The target was a DUF6455 family protein from Phyllobacteriaceae.

Target sequence: MGNLADRIGAKARNMSEMFEQCGVAPTALAMDRLGFTLAAAARSCMLCPAEKECRLWLDLQGSAGRADPPSFCPNAGRIHRARELAL

Starting nanobody, numbered sequentially rather than by an antibody scheme: QVQLVESGGGLVQAGDSLRLSCAASGRTFGLAVTAWFRQAPGKEREFVAAIKGLSGKTYYADSVRGRFTISKDNAKNTVNLRMNSLKSEDTAIYYCAAVRYGGYYDAEDPNSMDYWGQGTQVTVSS

Co-folded model of the target and the binder:
């Protein structure tokens, strides 16, 4: 188990990779709702108990993009909303 | 919206190294993946390597794995292909390509690409 800074960094990377894999542009996420969406997404990942499942799912993704988010992901709703808004 | 310009091609001998660059301009924040493809005379365009825009995860065709390295330089808005241990079968026109966020894509499929550069010739002599 790494120190707190390492765990925060890993969760932030996992979050960013999840949005990327599901087809959500980084700028769209950062600008949505004056940044509240990004803040809420980050908080959800920090509290998420499924970090290992997330890392495994991300590592298994191939070269294809715009995957549907896995059911364990607390950001699934935010991802679906971003894609509906063509963000 | 996005323009891609390749550079760095040329004539080299087998065993040499060469570095290709793909300069992107325009709305580059919207690019999910940038990839290199190549087309030898009489053959279909084939996948070489790809890199994801945010995570930087890389993918390589089996024929180039271990010899070629794709990387990105965000400050210069370039994606580079370092080609080591070149062989005559690497002779081809090399194309830079990219796909936007939002749609389904396969980074290894040329039909998924939204933007293409003009290509740069790489010739490897024996």

Every structure and effect described here was computed by a predictive model, not measured.

## Step 1: Ser55Trp/Lys57Asn/Tyr105His/Glu108His

The binder's Ser55 hydrogen-bonded to target Glu20, while its Lys57, Tyr105 and Glu108 met target Gln61, Gly65 and Ser63, respectively. If I had to sum up the prediction for these substitutions, it would be "far worse". No reliable complex emerged, so no single change could be blamed.

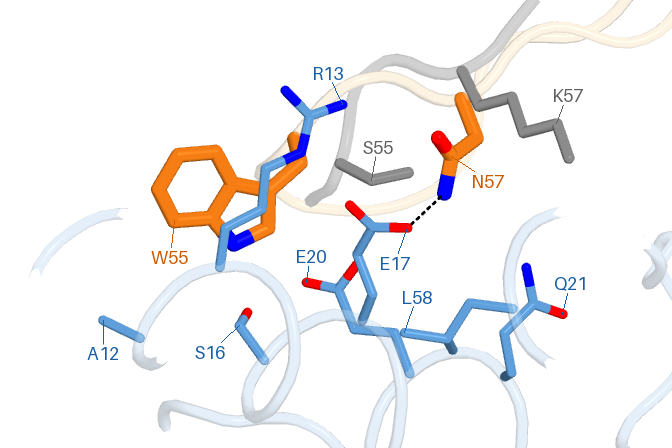
Ser55Trp/Lys57Asn near target Ser16, Glu17, Glu20 and Leu58, with old side chains gray, new ones orange and target residues blue. Throughout, dashed lines are the polar contacts of just the one model drawn; some don't hold up in repeat predictions, and the text doesn't count them.

## Step 2: Ser55Arg/Tyr101Gln

Binder Ser55 sat against target Glu17 and Glu20, and binder Tyr101 lay across target Glu20 and the Gly23–Pro26 loop. The pair rendered the binder far less potent at binding in the model. It could not be placed with confidence; I suspect glutamine was a poor replacement for the broad ring.

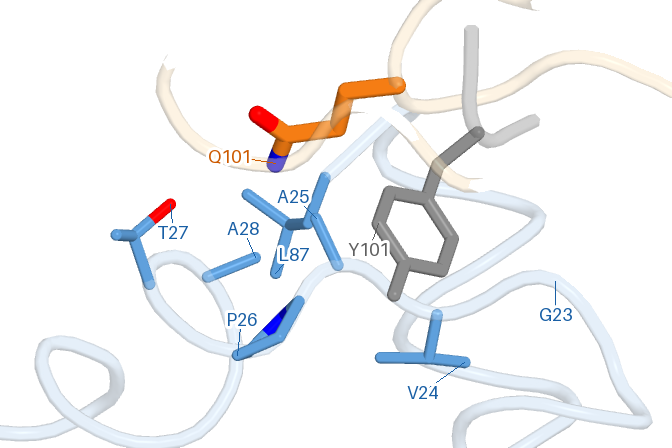
Tyr101Gln laid onto the incumbent's pose, beside target Gly23 to Ala28.

## Step 3: Phe29Ser/Leu54Phe

In the binder, Phe29 rested on target Thr27, and Leu54 on target Ser16 and Glu20. The variant's predicted grip tightened, and it became the incumbent. Ser29 only grazed Thr27, while Phe54 kept the backbone hydrogen bond to Glu20 and reached target Pro26. Aromatic rings pack well against proline, a plausible explanation, although neither substitution was tested alone.

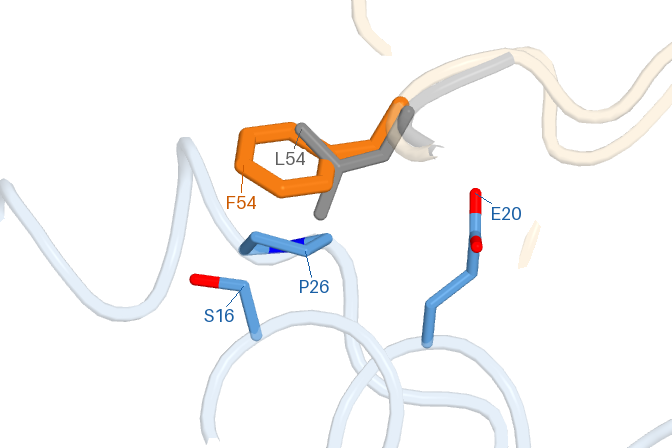
Leu54Phe with target Ser16, Glu20 and Pro26.

## Step 4: Ser55His/Tyr101Asn

Both original binder residues now hydrogen-bonded to target Glu20. Introducing these substitutions sharply lowered predicted affinity and left no trustworthy pose. Histidine and asparagine can both donate hydrogen bonds, but probably could not reproduce serine's compact fit and tyrosine's coverage.

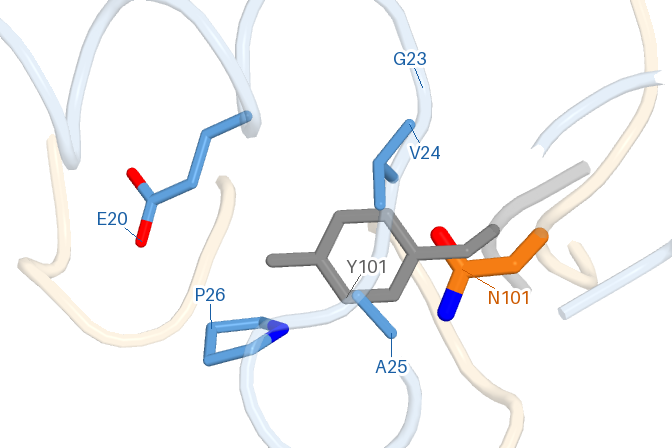
Tyr101Asn with target Glu20 and Gly23 to Pro26.

## Step 5: Tyr105Ile/Ala107Leu

Binder Tyr105 and Ala107 made backbone-to-backbone hydrogen bonds with target Gly65 and Ser63, respectively. In short, the prediction was much worse. Ile105 kept its bond but lost the packing, Leu107 did the reverse, and binder Tyr59, Asp106 and Glu108 lost contacts with the same loop. The bulkier leucine may have pushed that loop away.

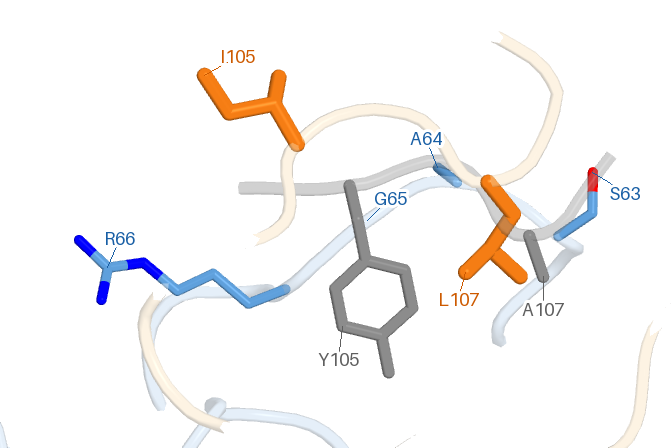
Tyr105Ile/Ala107Leu with target Ser63 to Arg66.

## Step 6: Phe54Ile/Ala107Gln

Binder Phe54 touched target Ser16 and Pro26, and binder Ala107 nestled against target Ser63. These changes left the binder far less potent in predicted binding than the incumbent. There was no dependable pose to inspect, though enlarging Ala107 was again a suspect.

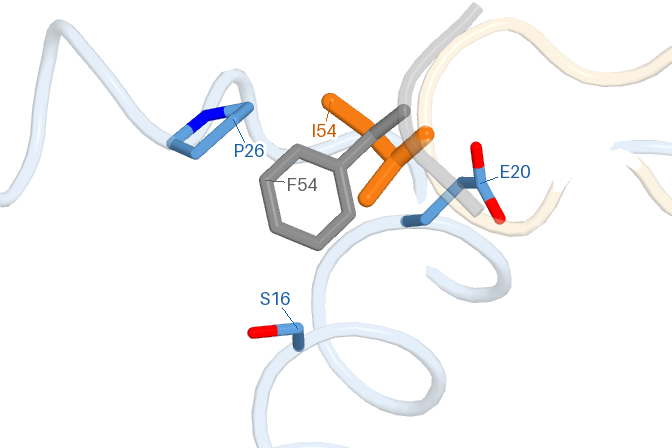
Phe54Ile with target Ser16, Glu20 and Pro26.

## Step 7: Ser55Arg/Tyr104Ile

Binder Ser55 bonded to target Glu20 through both backbone and side chain, while binder Tyr104 leaned on target Arg66. The modelled grip loosened greatly. Ile104 still touched Arg66. Arg55 formed a salt bridge with target Glu17, but gave up the Glu20 bonds and approached the like charge of target Arg13, probably a poor trade.

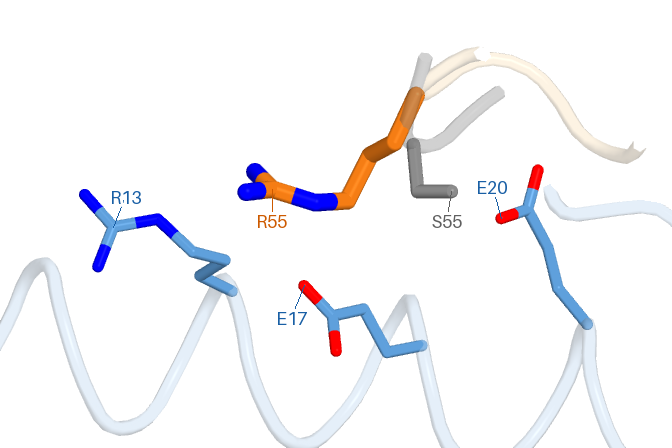
Ser55Arg with target Arg13, Glu17 and Glu20.

## Step 8: Lys52Gly/Tyr101Leu/Glu108Asp/Met113Trp

On the binder, Lys52 engaged target Glu20 and Gln21, Tyr101 covered the target's Gly23–Pro26 loop, Glu108 touched target Ser63, and Met113 had no stable partner. Introducing the set lowered expected affinity drastically. The model settled on no pose, perhaps because Glu20 lost the lysine and tyrosine together.

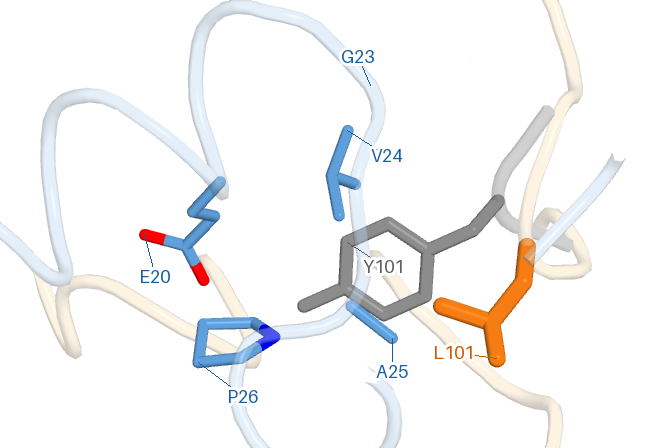
Tyr101Leu laid onto the incumbent's pose, beside target Glu20 and Gly23 to Pro26.

## Step 9: Tyr59Glu/Tyr101Gly

These binder tyrosines held separate target loops, Tyr59 at Gly62 and Ser63, and Tyr101 at Gly23–Pro26. My summary of the prediction would be "far worse". The placement was uncertain, and removing both rings likely took too much packing surface away.

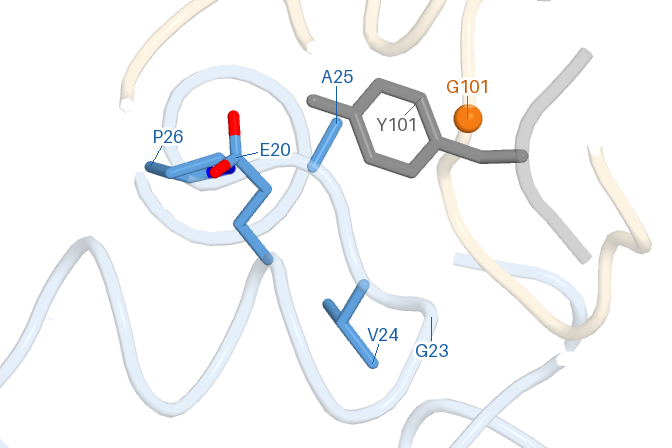
Tyr101Gly with target Glu20 and Gly23 to Pro26.

## Step 10: Lys57Arg/Gly103Tyr/Glu108Tyr/Met113Tyr

In the binder, Lys57 bonded to the backbone of target Gln61, Gly103 grazed target Arg66, Glu108 touched target Ser63, and Met113 made no lasting contact. Together the substitutions rendered the binder more potent in predicted binding, and all were carried forward.

Arg57 reached the backbone of target Leu58 as well as Gln61, as its branched guanidinium allows. The new tyrosines added no contacts, though binder Tyr105 gained target Ala64 and binder Tyr59 lost its packing against target Gly62. The loop may have seated better, but no one substitution could claim the credit.

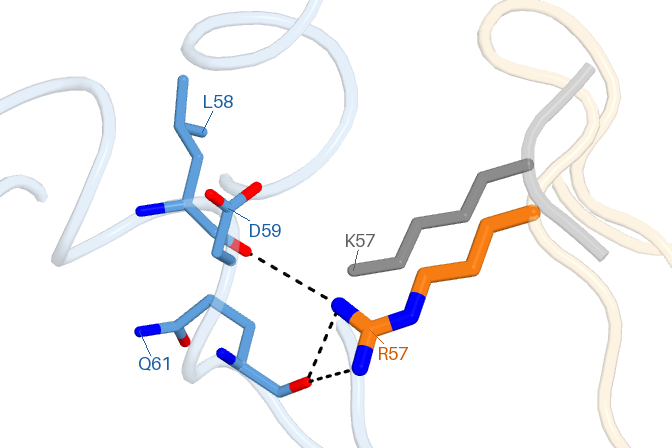
Lys57Arg with target Leu58, Asp59 and Gln61.

## Step 11: Phe54Ile/Gly102Leu/Tyr104Glu/Ala107Arg

Binder Phe54 lay between the target's Ser16–Glu20 stretch and Pro26. In CDR3, the Gly102 backbone bonded to target Gly23 and Arg66, Tyr104 touched Arg66, and Ala107 met target Ser63. The predicted grip loosened severely, with no credible pose. Large side chains at 102 and 107 may have prevented close backbone approach.

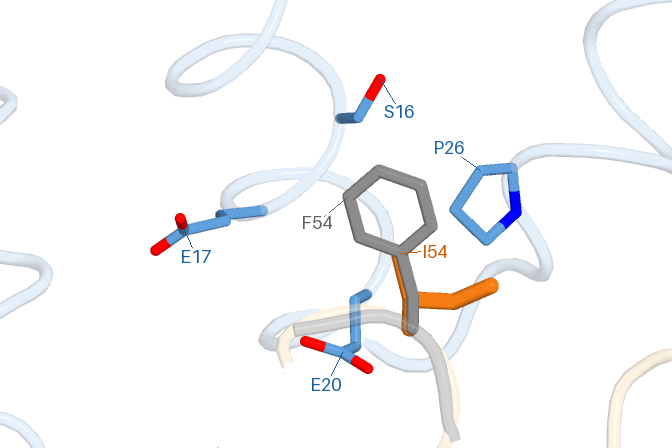
Phe54Ile laid onto the incumbent's pose, beside target Ser16, Glu17, Glu20 and Pro26.

## Step 12: Val33Leu/Asp114Ser

Neither binder residue was in steady contact with the target. Introducing the pair raised predicted affinity, giving a new incumbent. The replacements made no lasting contact either, and binder Tyr101 lost its hydrogen bond to target Glu20, so the contacts did not explain the gain.

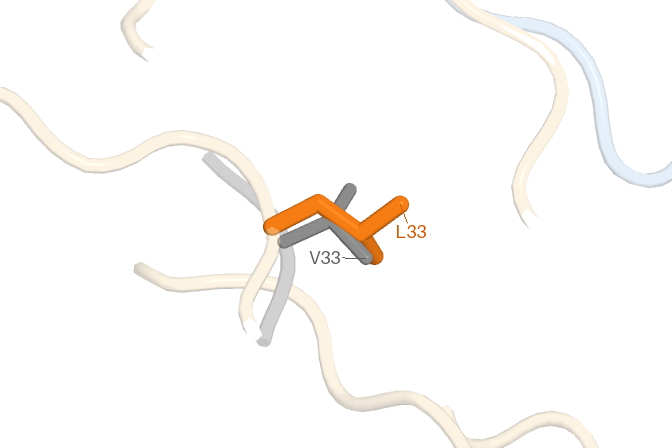
Val33Leu, with no target residue near enough to draw.

## Step 13: Ser55His/Tyr59Asn/Tyr105Lys/Tyr108Gln

Binder Ser55 met target Glu17 and Glu20, while the three tyrosines lined the target's Gly62–Gly65 loop. Put briefly, the computed result was much worse. His55 gained contacts on the target helix and Asn59 preserved tyrosine's, but Gln108 scarcely reached target Ser63. Lys105 bonded to the backbone of target Arg66 instead of Gly65, and binder Gly102 lost its hydrogen bonds, suggesting that CDR3 had slipped.

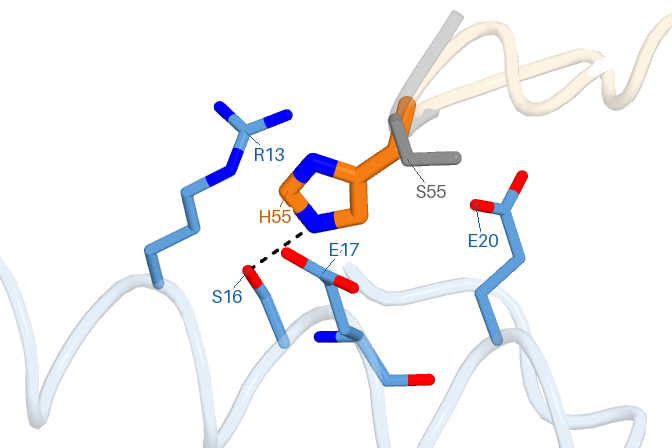
Ser55His with target Arg13, Ser16, Glu17 and Glu20.

## Step 14: Arg57Gln/Tyr105Arg

Binder Arg57 bonded to the backbone of target Gln61, and binder Tyr105 lay over target Ala64 and Gly65. The modelled grip slackened greatly. Both replacements merely brushed the target, and binder Gly102 and Tyr104 let go of target Arg66. A flat ring probably suited these small loop residues better than a flexible, charged chain.

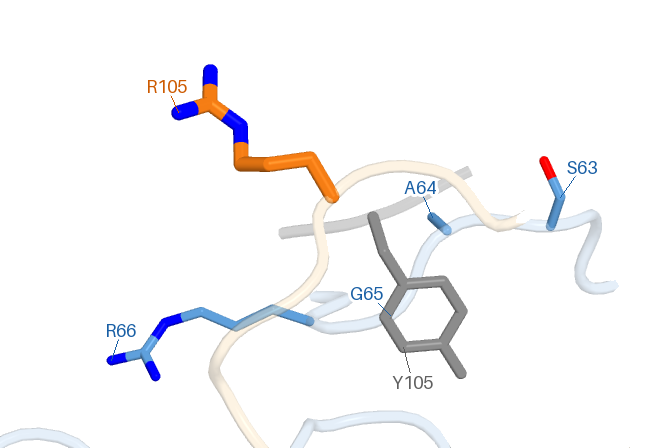
Tyr105Arg with target Ser63 to Arg66.

## Step 15: Phe54Ile/Tyr104Asn

Binder Phe54 contacted target Ser16, Glu20 and Pro26, while binder Tyr104 both touched and hydrogen-bonded to target Arg66. Introducing the pair lowered predicted affinity, plainly but less severely than the earlier losses. Ile54 kept the same partners, Asn104 lost the hydrogen bond, and binder Asp106 gained packing against target Ser63. This milder outcome suggested that Phe54Ile alone did not account for steps 6 and 11.

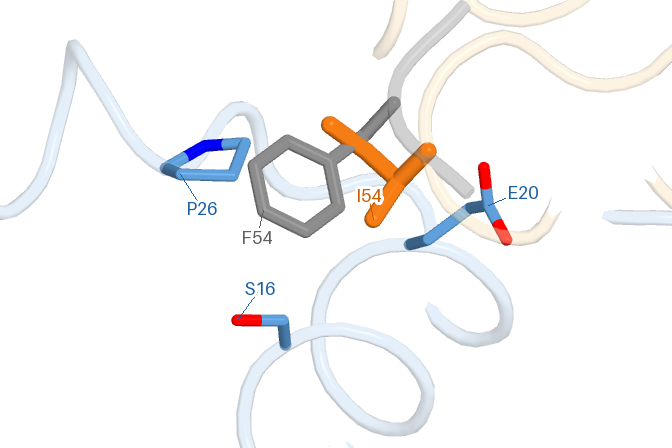
Phe54Ile with target Ser16, Glu20 and Pro26.

## Step 16: Tyr59Phe/Tyr101Arg/Tyr105Arg/Tyr108Gly

Binder Tyr101 covered target Glu20 and Gly23–Pro26, and the other tyrosines bordered target Gly62–Gly65. The substitutions rendered the binder far less potent in predicted binding. No convincing complex formed, plausibly because aromatic packing was stripped from both loops at once.

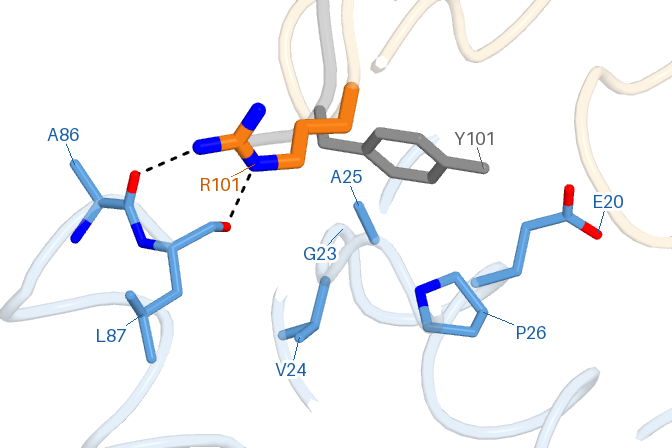
Tyr101Arg with target Glu20, Gly23 to Pro26, Ala86 and Leu87.

## What the predictions favored

The best design came from step 12 and carried Phe29Ser/Val33Leu/Leu54Phe/Lys57Arg/Gly103Tyr/Glu108Tyr/Met113Tyr/Asp114Ser. It was predicted to bind far better than the start, with a confidently modelled interface.

Final sequence: QVQLVESGGGLVQAGDSLRLSCAASGRTSGLALTAWFRQAPGKEREFVAAIKGFSGRTYYADSVRGRFTISKDNAKNTVNLRMNSLKSEDTAIYYCAAVRYGYYYDAYDPNSYSYWGQGTQVTVSS

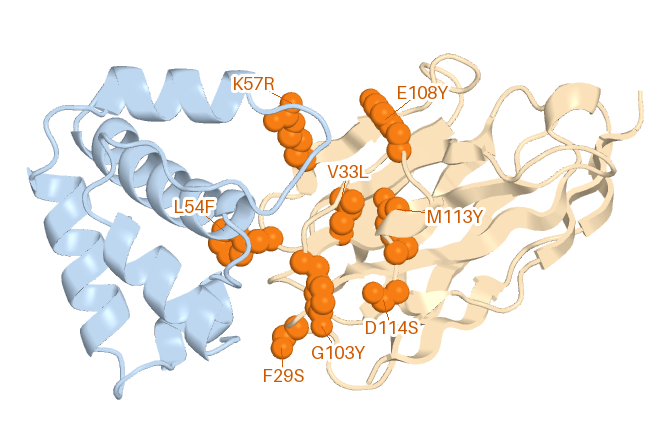
The final complex, with the target pale blue, the binder pale orange and side chains that differ from the start as orange spheres.

Around target Glu20 and Gly23–Pro26, the predictions favored a binder with aromatic rings at 54 and 101, a small hydrogen-bonding serine at 55, and Lys52 reaching target Gln21.

Along the target's Gln61–Arg66 loop, they favored hydrogen bonds to exposed backbone, made by the binder's Arg57 and Tyr59 side chains and its main chain at 105 and 107. Tyrosines at 104, 105 and 108 supplied packing, Asp106 bonded to target Ser63, and Gly102 and Ala107 stayed small.

The predictions argued against replacing Tyr101 or Tyr105 and against enlarging Ser55 or Ala107. Every variant that did so fared far worse, even one that gained a salt bridge, although these substitutions always came in combination with others.